# Nanobody side chains at the surface of a DUF1330 protein

The target is a bacterial DUF1330 domain-containing protein: MPTLLIFHEVDDVEHWLKSPKREEVFGPLGITVRTFTDPAKSQRVGLIAEVPDLDAFQRVMASAEAAEAMKYDGVRPDTILMLVEP

The starting nanobody, numbered sequentially along its chain: EVQLVESGGGLVQPGRSLTLSCAASGFTFSIYTMGWYRQAPGKQRELVAAIYNVFPFYADSVKGRFTISRDNAKNSIYLQMNSLRPEDTALYYCAAKTMWRRGHYWGQGTQVTVSS

Here is the predicted structure of the unmutated complex.
């Protein structure tokens, strides 16, 4: 099962932390997520995600639902980087 | 090979409008975050607007004045710039980013100069 490291910036870290959107979008796929913030309190955040089906994840990330969730969460899409465990 | 070609820049008076275009090729356009960045002399390149799927994202300095749009059938993005100000003067770059790659692909840039 692939593990992903995900990095991006958000408009408001506290709003992002409280958001239900990650569970709503990822929960149906069996994805579990752990969130990380910058101790310097910048807008940078990180995630560890356990992704049972990487192809399904990629399809959801290309969807309008995921894009709407990113807009709601204040995710800055030009800053997203994903890395996969070999 | 990835190519991004900007057009539509020019010299305009304050308060006027201008539309930038960017034609893209060499990648699956619909799954990329597309965007416009700008760089004024002596300053760092900054995001102006980005679009992911159908959702636009804007820098605070341009909200309500600029509109980004994309046309997946033409592999193109556009930036409608209204109510232009002298501080909008910059070299404007089209950019493409996938979340699986560090960095952006960049166009050559198109100059926008707002001066009376």
């Amino acid at each position: 099962m692939p593990t992903l490291l995900i990095f991006h910036e958000v408009d408001d870290v506290e709003h992002w932390l409280k958001s239900p959107k990650r569970e709503e979008v990822f929960g149906p796929l069996g994805i579990t997520v752990r969130t990380f913030t910058d101790p310097a309190k910048s807008q940078r955040v990180g995630l560890i995600a356990e992704v049972p089906d990487l192809d399904a994840f990629q399809r959801v990330m290309a969807s309008a639902e995921a894009a709407e969730a990113m807009k709601y969460d204040g995710v800055r899409p030009d800053t997203i980087l994903m890395l996969v465990e070999p | 090979e990835v190519q991004l070609v900007e057009s539509g820049g020019g010299l305009v008076q304050p308060g006027r409008s201008l539309t930038l275009s960017c034609a893209a090729s060499g990648f699956t356009f619909s799954i990329y975050t597309m965007g416009w960045y700008r760089q004024a002399p002596g300053k760092q390149r900054e995001l102006v607007a980005a679009i992911y799927n159908v959702f636009p994202f804007y820098a605070d300095s341009v909200k309500g004045r600029f509109t980004i749009s994309r046309d997946n059938a033409k592999n193109s993005i556009y930036l409608q710039m209204n109510s232009l100000r002298p501080e909008d003067t910059a070299l404007y770059y089209c950019a493409a980013k996938t979340m699986w790659r560090r960095g952006h692909y960049w166009g050559q840039g198109t100059q926008v100069t707002v001066s009376s």

All structures here come from modelling, and the effects on binding are computed from them rather than measured.

## CDR2 and CDR3 along the target's helices

Is binding lower or higher after F55H, which replaces a CDR2 phenylalanine lying against target Ala67, Glu68 and Lys71?

Result: Lower, by prediction, so the starting design remains the reference. The variant cannot be placed reliably on the target. Histidine is smaller and more polar than phenylalanine, and probably covers this helical surface less well.

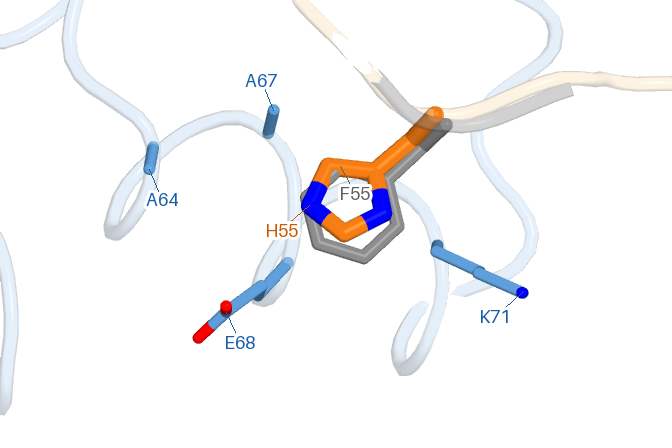
F55H is shown with the old side chain in gray, the new one in orange, and target Ala64, Ala67, Glu68 and Lys71 in blue. In every panel, a dashed line is a polar contact in that particular model; the text goes by what most predictions agree on, which may be fewer bonds.

Binder Tyr52 hydrogen-bonds to the backbone of target Met61 and rests against Ala67, Met70 and Pro77. Would Y52L compromise the binder's hold?

Result: Yes, the predicted hold is weaker, and no dependable binding arrangement emerges. Leucine is hydrophobic but has neither the broad ring nor the hydroxyl, and either loss could matter.

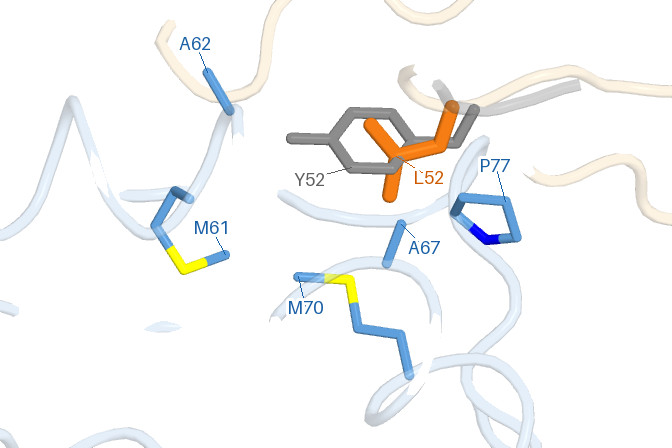
Y52L is shown among target Met61, Ala62, Ala67, Met70 and Pro77.

In CDR3, Trp100 touches target Leu4, Phe57, Gln58 and Met82. Does the W100G design bind less well than the reference?

Result: Yes, it is expected to bind less well. Its position on the target is uncertain. Glycine removes a ring that spans helix and strand residues, and may also make the loop floppier.

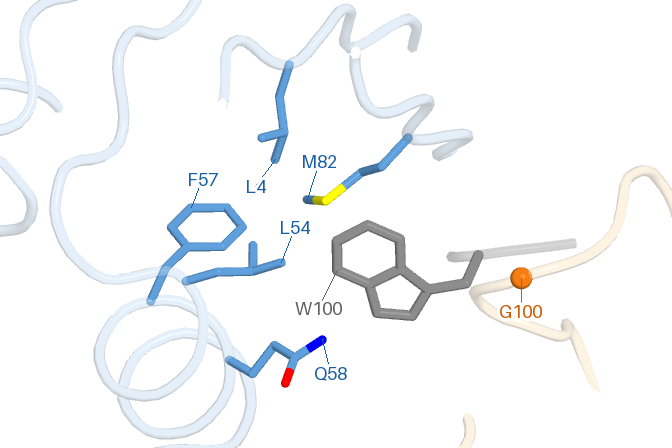
W100G is overlaid on the reference pose beside target Leu4, Phe57, Gln58 and Met82.

Y52R puts arginine where the binder's tyrosine meets target Met61, Ala67, Met70 and Pro77. Should I worry that it might wreck binding?

Result: Yes, binding is predicted to worsen, with no trustworthy pose. A flexible, charged side chain probably suits this largely nonpolar patch less well than tyrosine does.

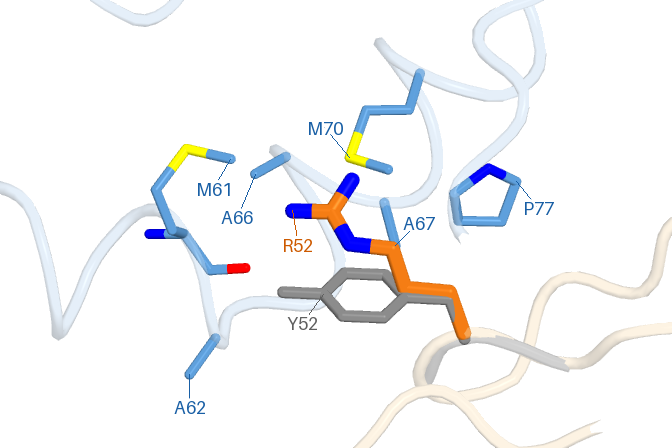
Y52R is overlaid on the reference pose near target Met61, Ala67, Met70 and Pro77.

## Around target Pro77 and the nearby strand

The binder's own Phe57, in CDR2, leans on target Lys71 and Pro77. How does F57Y compare with the reference?

Result: It is predicted to outperform the reference by a wide margin, and takes its place. Tyr57 hydrogen-bonds to target Asp11 and sits against Asp11, Arg76 and Pro77. The added hydroxyl likely explains the gain, since it gives an acidic loop residue a partner while the ring continues to cover the proline.

Other contacts adjust too. Binder Leu47 reaches target Arg76, and binder Phe55 trades Glu68 for Met70 and Pro77. Binder Tyr52 leaves target Ala67, and the backbone of binder Pro56 loses its hydrogen bond to Lys71.

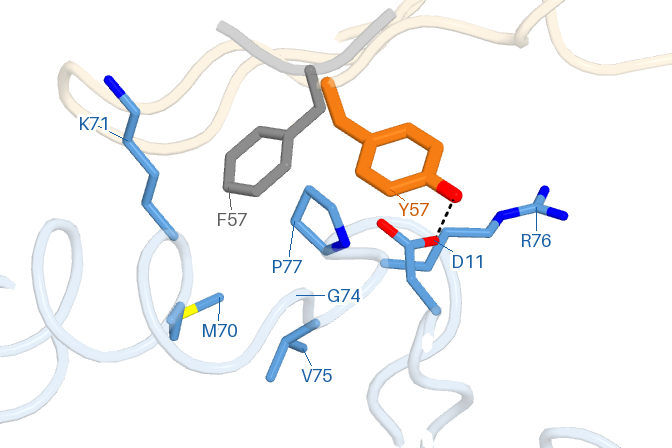
F57Y is shown with target Asp11, Lys71, Arg76 and Pro77.

Arg101 in CDR3 only grazes target Leu81. What does R101Y do to the strength of the complex?

Result: It weakens the modelled complex. Tyr101 makes similarly faint contact with Leu81. Binder Asn53 gains a hydrogen bond to the backbone of target Ser63, but binder Trp100 loses target Phe57 and Gln58, so the cost may arise indirectly through that neighbour.

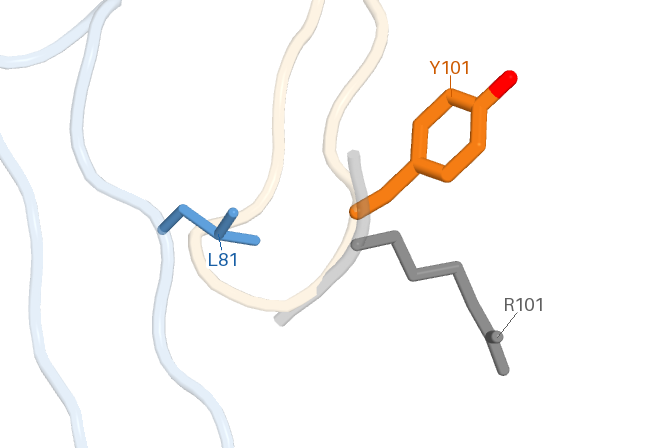
R101Y is shown beside target Leu81.

Thr98, also in CDR3, has only marginal contact with target Ile80. Is binding lower or higher after T98V?

Result: Predicted binding is much lower, and the design has no well-defined pose. Target contacts do not explain this. Valine is about the same size but lacks the hydroxyl, which might help CDR3 hold its shape.

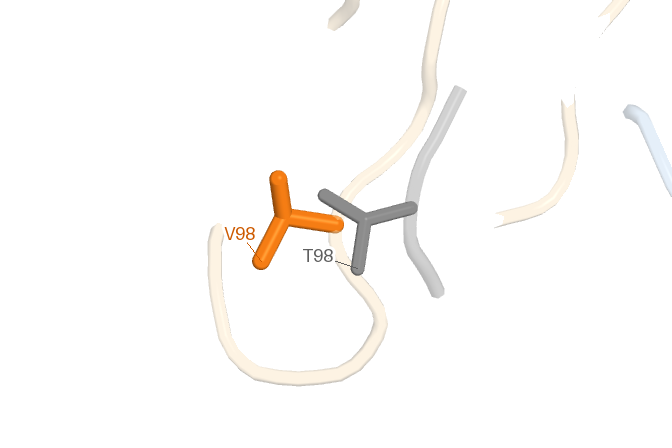
T98V is shown with no target residue close enough to draw.

Thr33 in CDR1 nestles against target Pro77 and Asp78. Would T33S compromise the binder's hold?

Result: Yes, severely, according to the prediction. The binder no longer settles into a reliable position. Serine retains a hydroxyl, which suggests that threonine's methyl group matters for filling space or orienting the side chain.

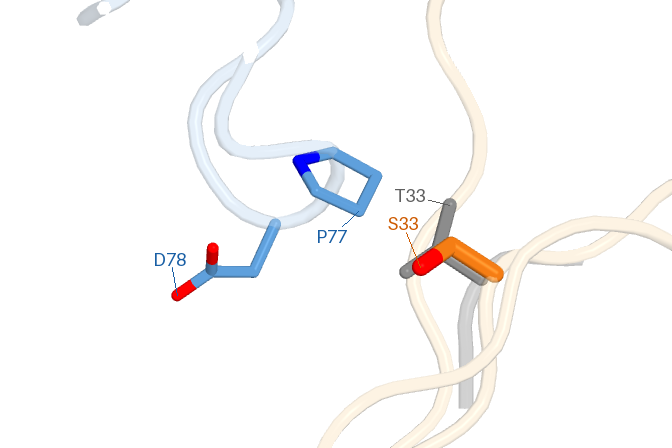
T33S is shown next to target Pro77 and Asp78.

In the current reference, binder Trp100 contacts target Leu4, Phe57, Gln58, Met82 and Val84. Does the W100L design bind less well?

Result: Yes, it is computed to bind far less well, and its placement is unclear. Hydrophobicity alone seems insufficient here, perhaps because branched leucine cannot reproduce a flat aromatic face.

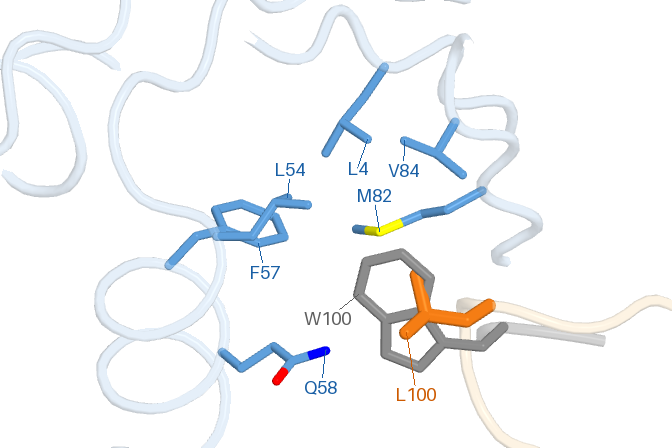
W100L is shown among target Leu4, Phe57, Gln58, Met82 and Val84.

T33Y puts an aromatic ring where the binder's threonine meets target Pro77 and Asp78. Is that cause for worry?

Result: Yes, binding is predicted to worsen sharply, and no credible pose is found. Tyrosine is probably too bulky. Together with the serine swap, this points to a site closely fitted to threonine.

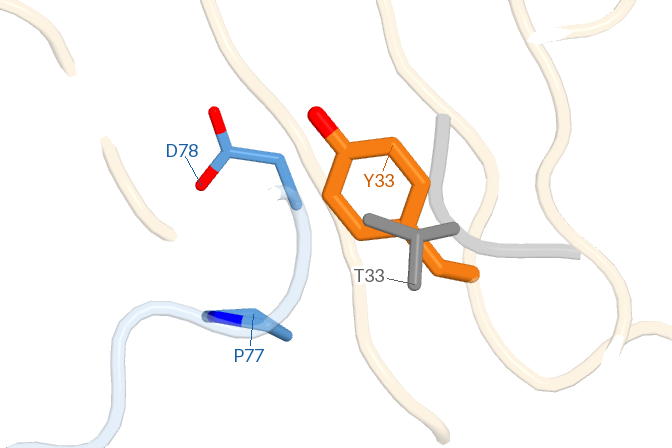
T33Y is shown next to target Pro77 and Asp78.

How does W100S compare with the reference, whose tryptophan stretches across target Leu4, Phe57, Gln58, Met82 and Val84?

Result: It is expected to fall far short. The model gives no firm arrangement from which to read new contacts, but a small polar serine would likely leave this mostly hydrophobic patch uncovered.

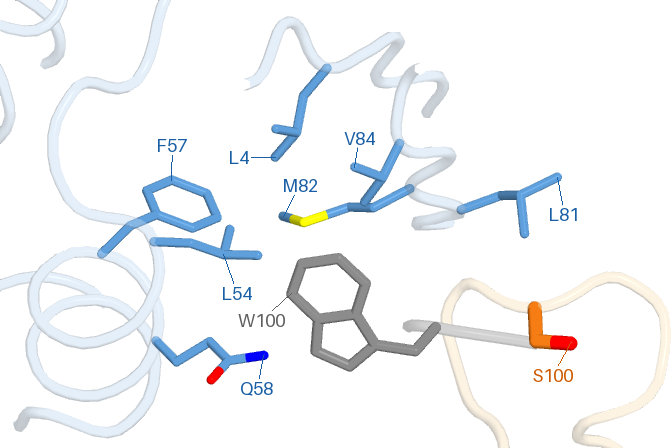
W100S is overlaid on the reference pose near target Leu4, Phe57, Gln58, Met82 and Val84.

Ala50 in CDR2 just brushes target Pro77 and Asp78. What does A50K do to the strength of the complex?

Result: It weakens the predicted complex. Lys50 finds no steady partner, not even the acidic Asp78, and the binder shifts. Its Ile31 now meets target Gln58, Arg59 and Ala62, while its Thr33 leaves Pro77 and Asp78 and its Tyr37 loses a hydrogen bond to Asp78. The original pose probably has no room for lysine.

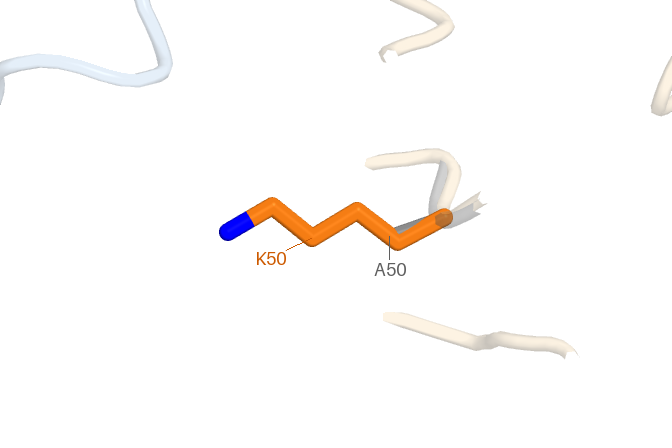
A50K is shown with the old binder laid onto the variant's pose and no target residue near enough to draw.

## The surface from target Ala67 to Met82, and the Asp11 loop

The reference still carries only F57Y, and its Phe55 lies against target Ala67, Met70, Lys71 and Pro77. Is binding lower or higher after F55Y?

Result: Much higher, by prediction, and this design becomes the reference. Tyr55 keeps those contacts, adds target Val75 and hydrogen-bonds to its backbone. The likely benefit is a polar anchor in the target's loop that costs none of the ring's packing.

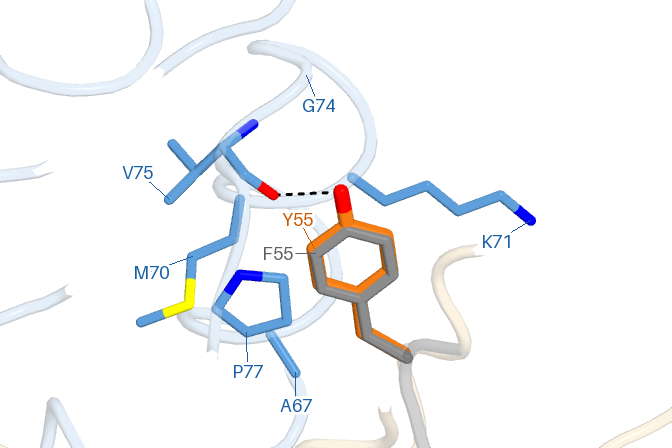
F55Y is shown with target Ala67, Met70, Lys71, Val75 and Pro77.

Binder Trp100 now touches target Phe57, Gln58, Met82 and Val84. Would W100Y compromise the hold?

Result: Unlikely; the computed hold stays about the same, and the reference keeps tryptophan. Tyr100 rests on just Gln58 and Met82 of the target, suggesting that a smaller aromatic ring can supply what this position needs.

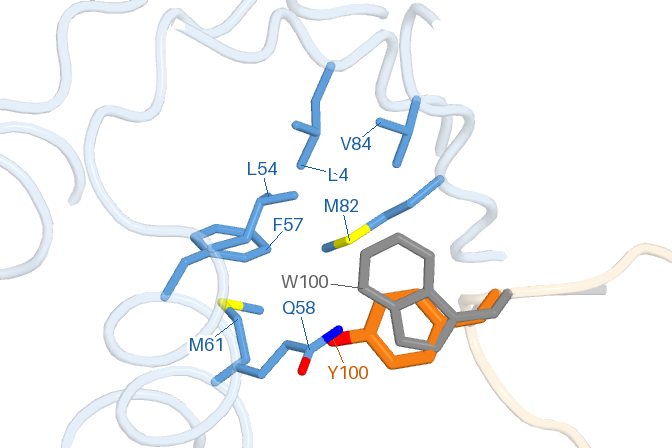
W100Y is shown among target Phe57, Gln58, Met61, Met82 and Val84.

Binder Tyr57 hydrogen-bonds to target Asp11 and also contacts Arg76 and Pro77. Does the Y57K design bind less well than the reference?

Result: Yes, far less well in the model, which cannot place it with confidence. Lysine could in principle pair with Asp11, but it lacks the ring and would bring positive charge near Arg76, which may outweigh that attraction.

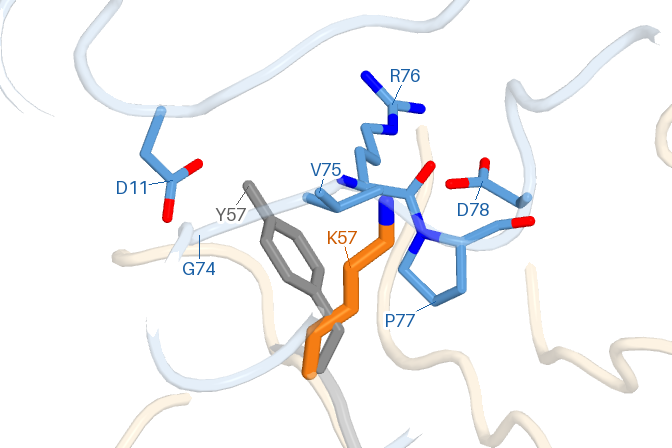
Y57K is overlaid on the reference pose beside target Asp11, Arg76, Pro77 and Asp78.

Met99 in CDR3 sits among target Met61, Ile80 and Met82, and bonds backbone to backbone with Met82. Should I worry about M99F?

Result: No, it is predicted to enhance binding, and the swap joins the reference. Phe99 keeps the same partners and the backbone hydrogen bond, although binder Trp100 loses target Phe57 and Gln58. The larger, stiffer side chain may fill this hydrophobic site well enough to offset that loss.

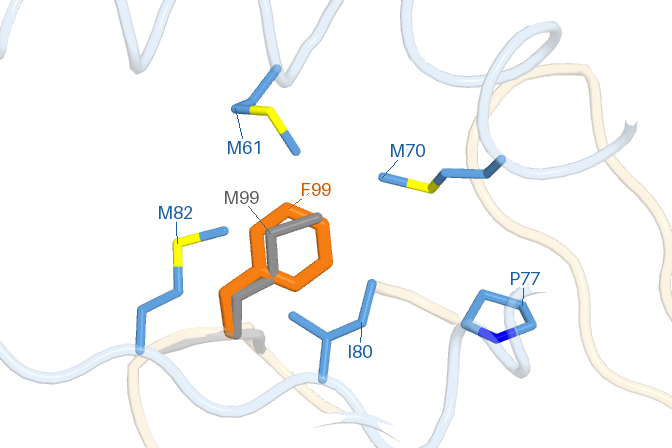
M99F is shown with target Met61, Met70, Pro77, Ile80 and Met82.

With Phe99 beside it, binder Trp100 rests only on target Met82. How does W100I compare with this reference?

Result: It is predicted to underperform by a wide margin. Ile100 merely skims target Leu81 and Met82. An aromatic ring seems to matter here even when its modelled contacts are sparse.

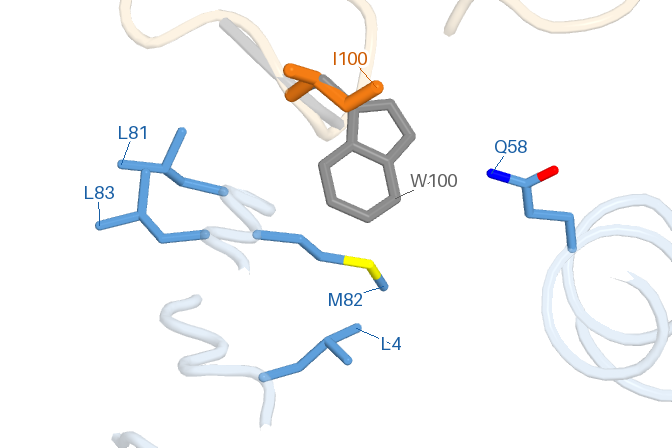
W100I is shown near target Leu4, Gln58, Leu81, Met82 and Leu83.

What does W100T, which replaces that same ring on target Met82 with threonine, do to the strength of the complex?

Result: It weakens the computed complex, so tryptophan stays. Thr100 hardly reaches Met82 and is probably too short to cover it. The contacts do not explain why it costs less than isoleucine.

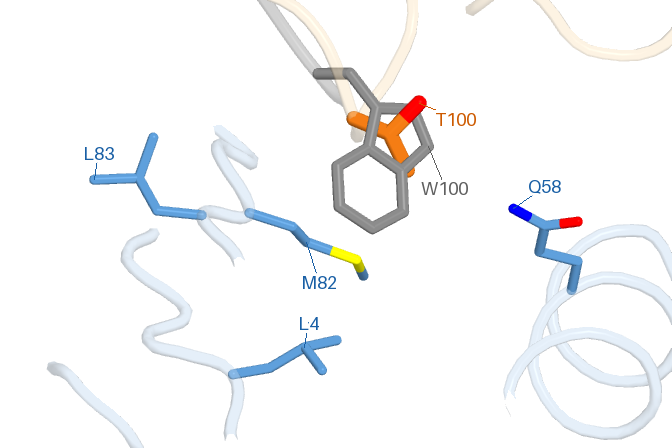
W100T is shown near target Leu4, Gln58, Met82 and Leu83.

## The whole interface

The best design overall carries F55Y, F57Y and M99F, and is predicted to bind far better than the start, with a confidently modelled interface.

Its sequence is: EVQLVESGGGLVQPGRSLTLSCAASGFTFSIYTMGWYRQAPGKQRELVAAIYNVYPYYADSVKGRFTISRDNAKNSIYLQMNSLRPEDTALYYCAAKTFWRRGHYWGQGTQVTVSS

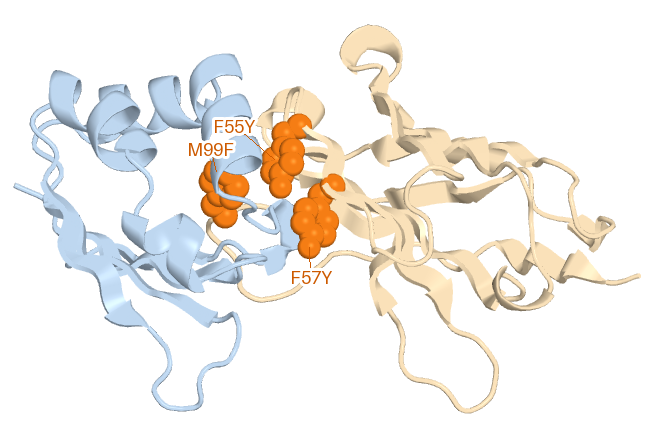
The final complex shows the target in pale blue and the binder in pale orange, with the side chains changed by F55Y, F57Y and M99F as orange spheres.

What does this target want from a binder? In CDR2, the predictions favor tyrosines that combine ring packing with a hydrogen bond: Tyr52 to the backbone of target Met61, Tyr55 to the backbone of Val75, and Tyr57 to Asp11. All of them touch target Pro77. In CDR3, they favor phenylalanine at 99, against target Met61, Ile80 and Met82, and an aromatic residue at 100, where tyrosine matches tryptophan in the Met99 background.

Near target Pro77 and Asp78, the predictions favor keeping the binder's snug Thr33 and small Ala50, in a pose where framework Tyr37 hydrogen-bonds to Asp78. Binder Thr98 and Arg101 also look worth keeping despite little direct contact. The predictions argue against long, positively charged side chains at 50, 52 or 57, leucine at 52, histidine at 55, shrinking or enlarging residue 33, and nonaromatic residues at 100.